Biochemist: The chemical problem at this site is how to cover exposed nonpolar side chains while satisfying the charged groups around them, many of them acidic. The target is the CRISPR type III-B/RAMP module-associated protein Cmr5 from an unclassified Thermococcus, and the design is an 84-residue minibinder.

Target sequence: MSTEQERAKFAYDKVSGIKGKGFEDDYKSYVKRAPAMILTNGLIQTLAYYKSKSKGADAYEELFNQINEWLKSMGYFKEDCNENRVNNVLEWLIKCANDIEIYMATLETLSLLNWLKRFADAMIGKKGEKS

Starting binder sequence: NDRGAVQAVIAEIIQMLREFMWEIRHYGEVKKSPEFDDYRRVASEFLSAMLRGAPLREIRRLKREVERAQDRVRAEVRAYRRRQ

Predicted starting complex, target first:
């Protein structure tokens, strides 16, 4: 299975698991805005923002966890790096990743978000309100 | 033209870097090796050159250096496997 097919399968499975949850509309909104936020502020600041906004078991936590799980499955990080213990991808990006690793993780996250956005559009009802 | 050729080689290198992450995803111990440190350095040099808009000659040289660095990491992966 190609990397693109694996990325699509992961995204399909994750969005399928969100459909019908109380935060599904928030998730759809956040995943649609995530690429622009990453391109404007960078991956680290975007992930830190999700952590700061999350109140537990919500769309911010879910989106963070999906990105974290995918990058871990791609081999970007483990529970330790050099002499540092890391609990998640944000800690790895801060404590261990160099510039090329941050760049590659950013590209990979954007590729994943493209599939997550497509599946969120396809599977989650349209409840959007114009502001 | 030269801009099109540069962009094509850059895309090749980026694809090589992304595929390599997948290739070695299970070899976290190899990421502690001097070979991997050298690969990280070469890949960072490519990133810097790309962001500066380096000419085709330099981008092609960096492609070859990335290939050589990846091959040295592959050799270390094979050595690691033999030690397991």
């Amino acid at each position: 299975m190609s990397t693109e097919q694996e990325r699509a399968k992961f995204a399909y499975d994750k969005v399928s698991g969100i459909k019908g949850k109380g935060f599904e509309d928030d998730y759809k909104s956040y995943v649609k805005r995530a690429p622009a936020m990453i391109l404007t502020n960078g991956l680290i600041q975007t992930l830190a923002y999700y952590k700061s906004k999350s109140k537990g078991a919500d769309a911010y936590e879910e989106l963070f966890n999906q990105i974290n799980e995918w990058l871990k499955s791609m081999g970007y990080f483990k529970e330790d790096c050099n002499e540092n213990r890391v609990n998640n991808v944000l800690e790895w990006l801060i404590k261990c990743a160099n510039d090329i690793e941050i760049y590659m993780a950013t590209l990979e996250t954007l590729s994943l978000l493209n599939w997550l956005k497509r599946f969120a559009d396809a599977m989650i009802g349209k409840k959007g309100e114009k502001s | 033209n030269d801009r099109g050729a540069v962009q094509a080689v850059i895309a090749e290198i980026i694809q090589m870097l992304r595929e390599f992450m997948w290739e070695i995803r299970h070899y976290g111990e190899v990421k502690k090796s001097p070979e991997f440190d050298d690969y990280r350095r070469v890949a960072s040099e490519f990133l810097s050159a790309m962001l500066r808009g380096a000419p085709l000659r330099e981008i092609r040289r960096l492609k070859r250096e990335v290939e050589r660095a990846q091959d040295r990491v592959r050799a270390e992966v094979r050595a690691y496997r033999r030690r397991q």

Structural biologist: All the structures and binding effects we discuss are computed, not measured. At the start, the binder's first and third helices lie against a nonpolar patch that includes target Ile100, Tyr103 and Met104. Each trial is compared with the parent sequence, meaning the best design so far.

Biochemist: What does Leu47Ile do in the binder's third helix?

Structural biologist: It brings a large predicted loss. Leu47 rests against target Asp99, Ile100 and Tyr103, whereas the variant has no reliable docked position. Isoleucine is equally nonpolar but branches nearer the backbone, so shape probably matters here.

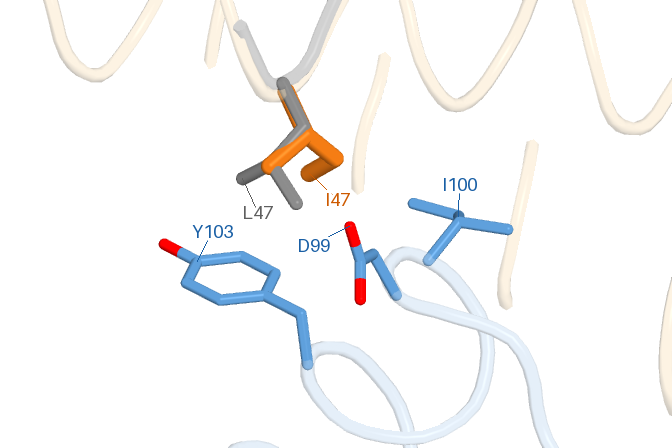
Leu47Ile beside target Asp99, Ile100 and Tyr103, with the old side chain gray, the new one orange and target residues blue. These views use one predicted model apiece and draw its polar contacts as dashes; the description keeps to bonds found in a majority of the models.

Biochemist: And Arg25Lys, in the loop after the first helix?

Structural biologist: The calculation is indifferent, so the parent sequence stays. Arg25 only grazes target Ser73, Met74 and Gly75. Lysine lies against Met74 and forms a salt bridge with target Glu6, yet adds no predicted benefit. The long, positively charged side chains seem interchangeable here.

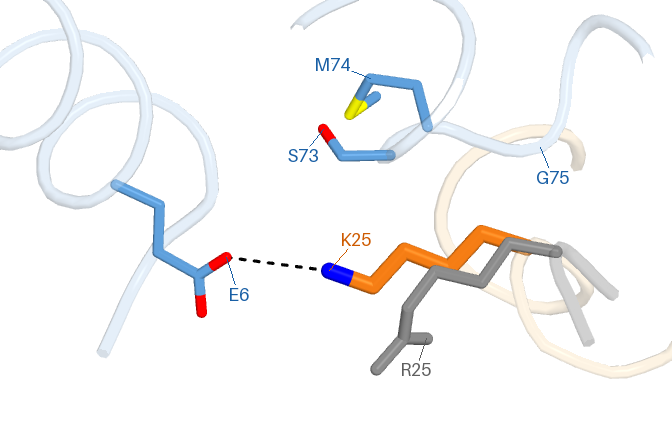
Arg25Lys with target Glu6, Ser73, Met74 and Gly75.

Biochemist: How does Met50Pro fare?

Structural biologist: It is strongly disfavored by the calculation. Met50 leans on target Tyr103, and with proline the complex cannot be modelled with confidence. Proline lacks both methionine's reach and a backbone NH, so it may distort the third helix as well as lose the contact.

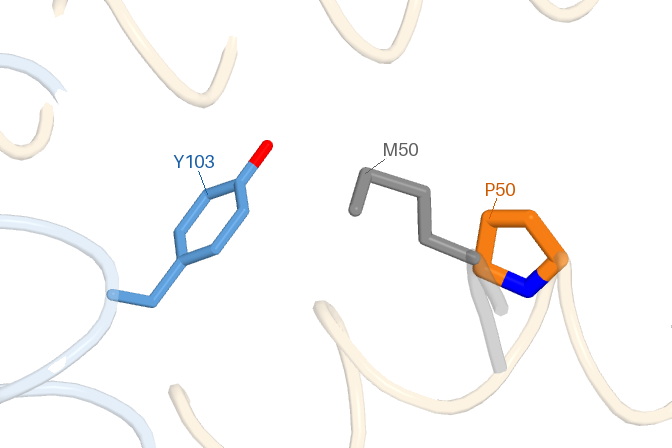
Met50Pro overlaid on the parent's pose, beside target Tyr103.

Biochemist: What about Arg40Met, earlier in that helix?

Structural biologist: The predicted loss is large. Arg40 makes a salt bridge with target Glu101 and a hydrogen bond to the backbone of target Cys96. Methionine keeps much of the length but has no charge or side-chain donor, which may be why the variant finds no dependable binding mode.

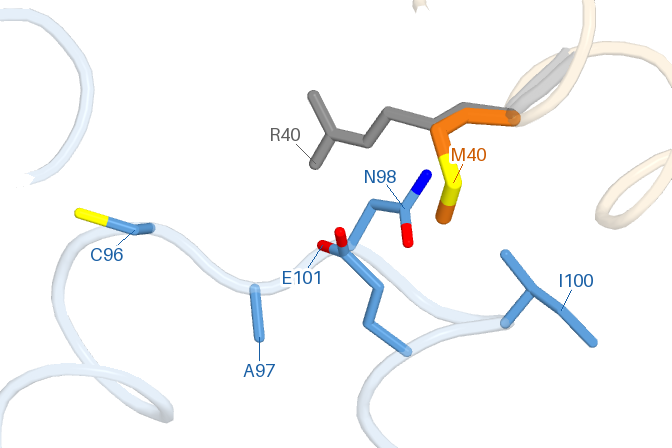
Arg40Met overlaid on the parent's pose, near target Cys96, Asn98 and Glu101.

Biochemist: In the first helix, what happens with Arg18Phe?

Structural biologist: The calculation strongly disfavors it. Although close to the target's positive Arg7, binder Arg18 lies across target Met104 and Leu107, pairs with Glu108 and hydrogen-bonds to Ser111. The variant's placement is uncertain. Phenylalanine offers nonpolar surface but presumably cannot make up for the polar interactions.

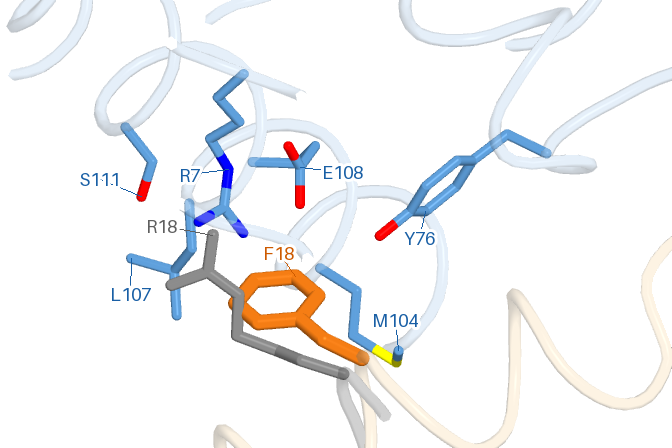
Arg18Phe among target Arg7, Met104, Leu107, Glu108 and Ser111.

Biochemist: And Arg18Asn?

Structural biologist: That is a large predicted loss too, with no trustworthy pose. Asparagine can form hydrogen bonds, but it is neutral and probably too short to cross target Met104 and Leu107 and reach Glu108 and Ser111.

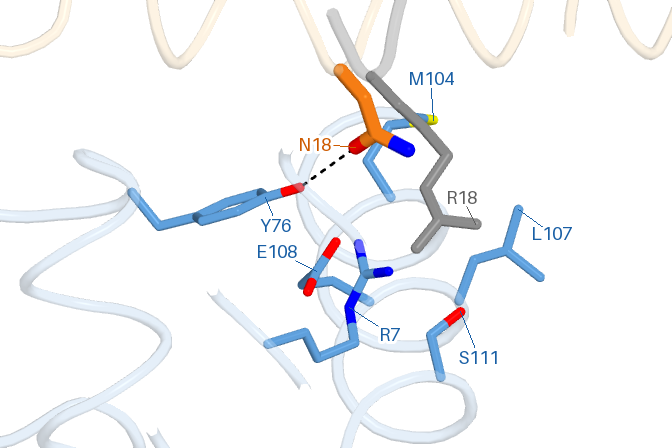
Arg18Asn near target Met104, Leu107, Glu108 and Ser111.

Biochemist: What does reversing the charge with Arg18Glu do?

Structural biologist: It is heavily disfavored, and the docking is again unresolved. Glutamate might complement target Arg7, but it would also put a negative charge near target Glu108, where arginine had a salt bridge. I infer that Glu108 is the more important neighbor.

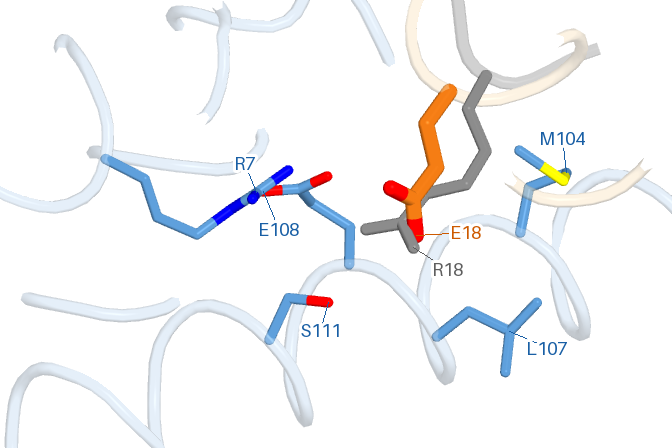
Arg18Glu with target Arg7, Glu108 and Ser111.

Biochemist: Back in the third helix, how does Leu47Phe compare?

Structural biologist: It gives a clear predicted loss, though smaller than isoleucine's. No convincing pose emerges to replace leucine's fit against target Asp99, Ile100 and Tyr103. Both a larger ring and a different branching pattern are disfavored, suggesting that this spot selects for leucine's shape.

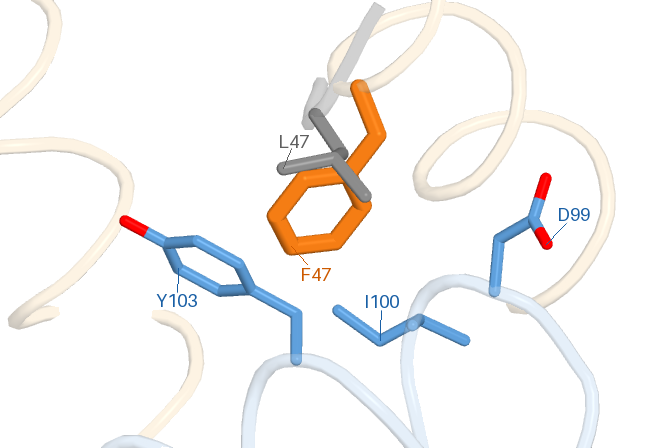
Leu47Phe beside target Asp99, Ile100 and Tyr103.

Biochemist: What comes of Ile13Thr, in the first helix?

Structural biologist: A clear predicted gain, and it enters the parent sequence. Neither residue keeps a steady contact with the target. Elsewhere, binder Ile14 now touches target Tyr103, and Arg18 hydrogen-bonds to the backbone of target Leu107. The smaller, more polar threonine may let the helix settle differently, but its own contacts offer no explanation.

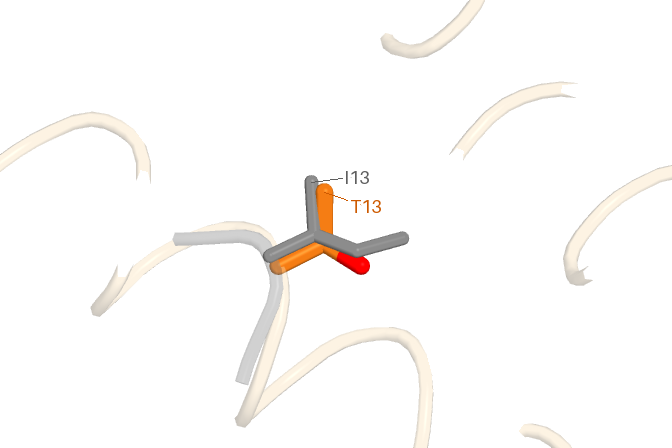
Ile13Thr, with no target residue near enough to be drawn.

Biochemist: And Trp22Tyr, farther along that helix?

Structural biologist: The calculation strongly favors it, so it is carried forward as well. In the current parent sequence, Trp22 sits against target Thr3, Glu6 and Met74. Tyrosine gives up Thr3, keeps the packing on Glu6 and Met74, and adds a hydrogen bond to Glu6. A ring tipped with a hydroxyl appears well matched to a methionine beside a carboxylate.

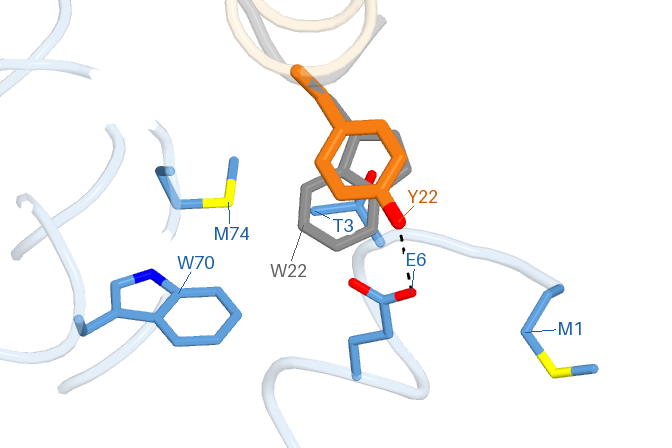
Trp22Tyr with target Thr3, Glu6 and Met74.

Biochemist: What about Gln84Asn, at the binder's C terminus?

Structural biologist: The prediction is essentially unchanged, and Gln84 stays. Neither amide has a lasting contact with the target, so shortening the side chain probably goes unnoticed at the interface.

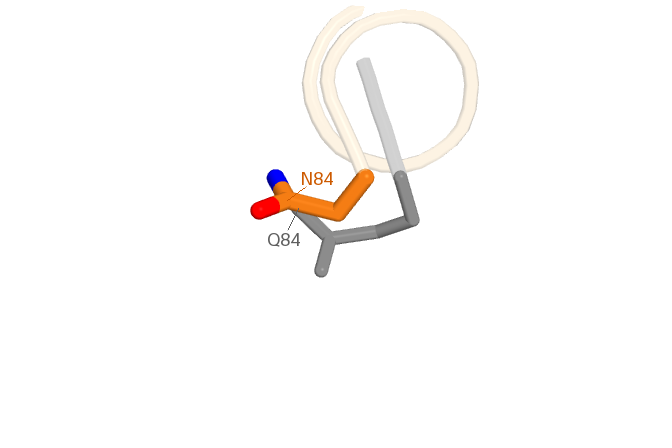
Gln84Asn, with no target residue within drawing range.

Biochemist: How does Phe36Tyr do in the third helix?

Structural biologist: It is clearly favored by the calculation and joins Thr13 and Tyr22 in the parent sequence. Phe36 only brushes target Glu101, while tyrosine hydrogen-bonds to it. The added hydroxyl likely turns a marginal contact into a useful one, at a carboxylate that also pairs with binder Arg40.

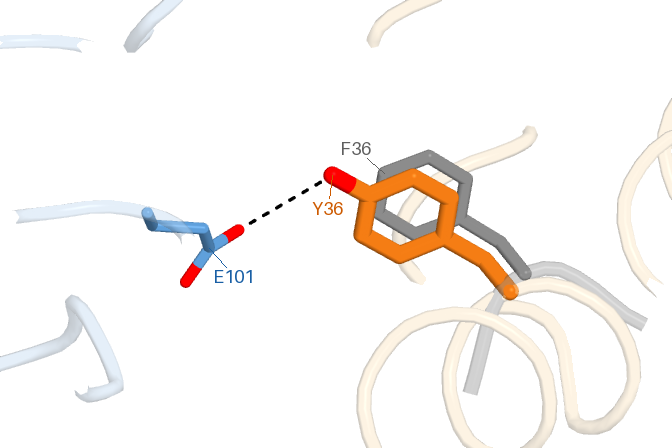
Phe36Tyr beside target Glu101.

Biochemist: Returning to the loop, what does Arg25Trp do?

Structural biologist: It causes a large predicted loss. Arg25 now rests on target Met74, but with tryptophan the binder cannot be placed reliably. Since lysine was tolerated, the trouble could be the rigid, bulky ring, the missing charge, or both.

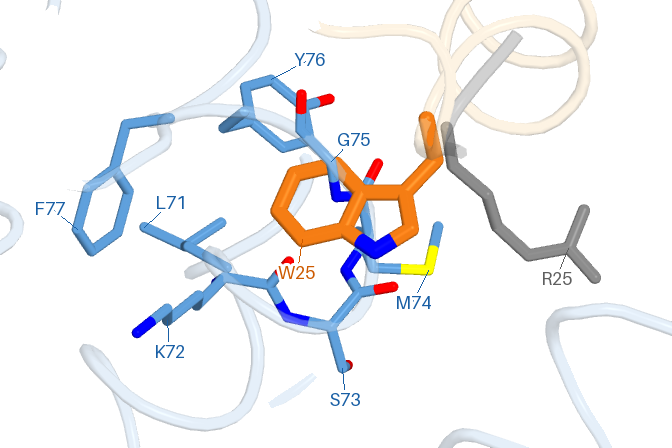
Arg25Trp overlaid on the parent's pose, near target Ser73, Met74, Gly75 and Tyr76.

Biochemist: And Arg18Tyr?

Structural biologist: The calculation disfavors it by a wide margin. Tyrosine keeps the packing on target Met104 and Leu107, lies against Glu108, and hydrogen-bonds to Glu108 and to the backbone of Leu107 and Glu108. However, the salt bridge and the bond to target Ser111 are gone. Neutral hydrogen bonds apparently cannot replace what arginine supplies.

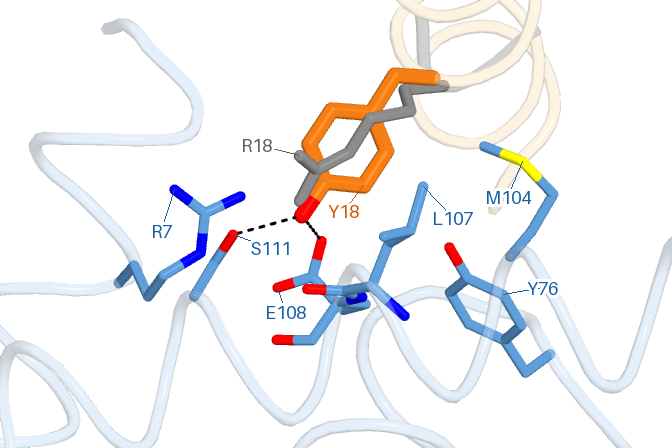
Arg18Tyr among target Met104, Leu107, Glu108 and Ser111.

Biochemist: What happens with Arg18Pro?

Structural biologist: Another large predicted loss, with no well-defined complex. Proline has neither the charge for target Glu108 nor a donor for Ser111, and it may also kink the first helix.

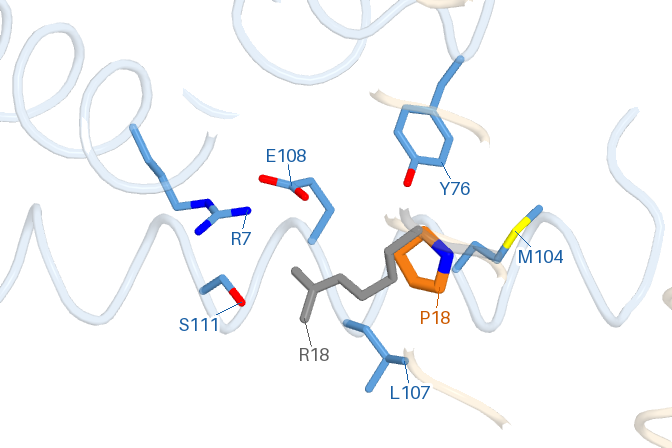
Arg18Pro near target Met104, Leu107, Glu108 and Ser111.

Biochemist: How does Arg40Gln turn out?

Structural biologist: It is strongly disfavored. In this parent sequence, Arg40 lies against target Asn98 and Glu101 and forms a salt bridge with the latter. Glutamine keeps only a hydrogen bond to Glu101. Binder Tyr36 also loses its bond to Glu101, and binder Lys32 loses its salt bridge with target Asp80 and ends up near the like-charged target Lys78. Together with methionine, this suggests that arginine's charge and reach steady the surrounding contacts.

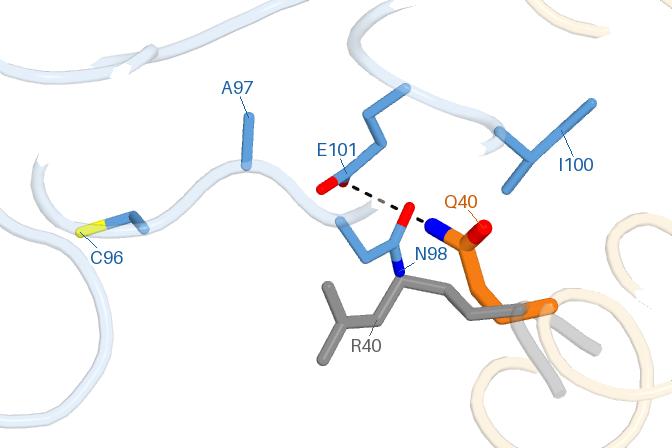
Arg40Gln with target Cys96, Asn98 and Glu101.

Biochemist: What about Met21Leu, in the first helix?

Structural biologist: That gives a clear predicted loss. Both side chains lie against target Tyr76, but in the variant binder Tyr36 no longer hydrogen-bonds to target Glu101. Branched leucine may seat the binder differently from flexible methionine, though the local contacts do not show how.

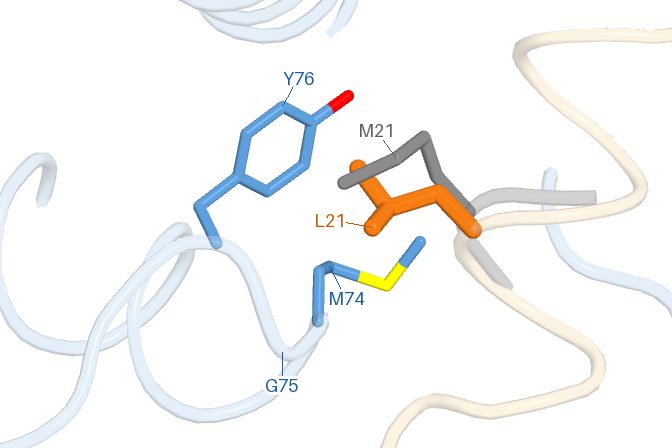
Met21Leu beside target Met74, Gly75 and Tyr76.

Biochemist: And Arg25Val?

Structural biologist: The predicted loss is large. Valine touches target Gly75 in place of Met74. Binder Met21 gains a contact with target Met104, while Lys32 loses its salt bridge with target Asp80. Taking lysine, tryptophan and valine together, this position seems to need a long, flexible, positive side chain.

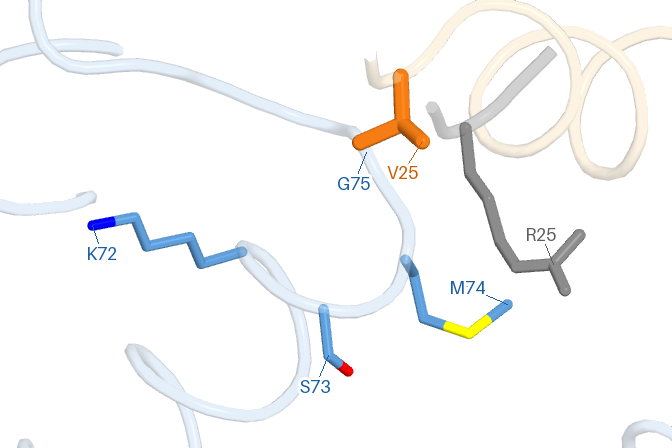
Arg25Val near target Ser73, Met74 and Gly75.

Biochemist: What does Arg18His do?

Structural biologist: It is strongly disfavored by the calculation. Histidine touches target Met104 and Glu108, but loses the Leu107 contact, the salt bridge and the hydrogen bond to Ser111. Shorter and mostly uncharged at neutral pH, it probably lacks the combination of reach and positive charge that the other replacements also lack.

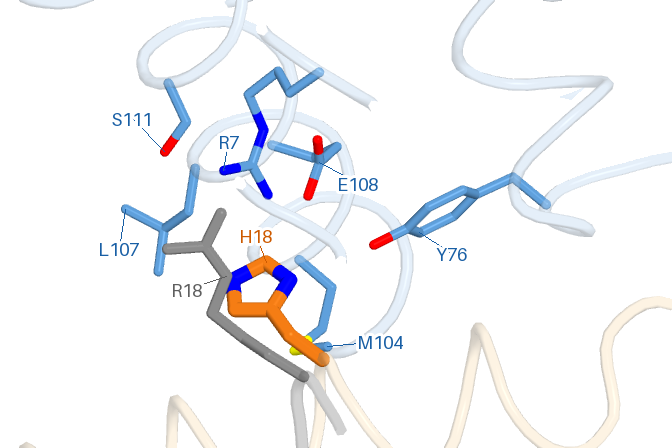
Arg18His among target Met104, Leu107, Glu108 and Ser111.

Biochemist: Which design comes out best overall?

Structural biologist: The one carrying Ile13Thr, Trp22Tyr and Phe36Tyr. It shows a large predicted gain over the start, and its interface is modelled with confidence.

Final binder sequence: NDRGAVQAVIAETIQMLREFMYEIRHYGEVKKSPEYDDYRRVASEFLSAMLRGAPLREIRRLKREVERAQDRVRAEVRAYRRRQ

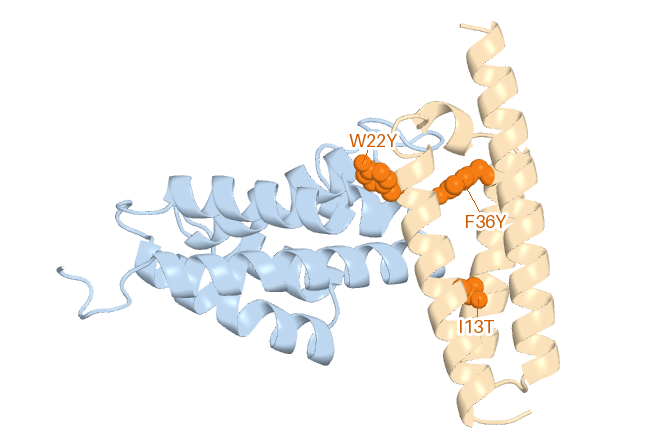
The whole final complex, with the target pale blue, the binder pale orange and the side chains changed from the start as orange spheres.

Biochemist: So what does this target want from a binder?

Structural biologist: The predictions favor a closely fitted nonpolar center. Binder Leu47 covers target Asp99, Ile100 and Tyr103, Met50 meets Tyr103, and Met21 meets Tyr76. Leu17 on target Met104 and Ala43 on Ile100 complete the patch, although no trial changes them.

Around that center, they favor positive charges and hydrogen-bond donors facing the target's carboxylates: Arg18 at Glu108 and Ser111, Arg40 and Tyr36 at Glu101, and Tyr22 at Glu6. Position 25 accepts arginine or lysine by target Met74, and threonine is preferred to isoleucine at 13, apparently indirectly. Binder Glu29, Lys31, Lys32 and Ser44 add untested polar contacts with target Lys78, the Gly75 backbone, Asp80 and Asp99, respectively.

The calculations argue against removing the positive charge at 18, 25 or 40, putting proline at helical contact positions, and treating similar nonpolar residues as interchangeable at 21 or 47. At the interface, the predicted gains come from keeping an aromatic ring and giving it a hydroxyl that reaches a target glutamate.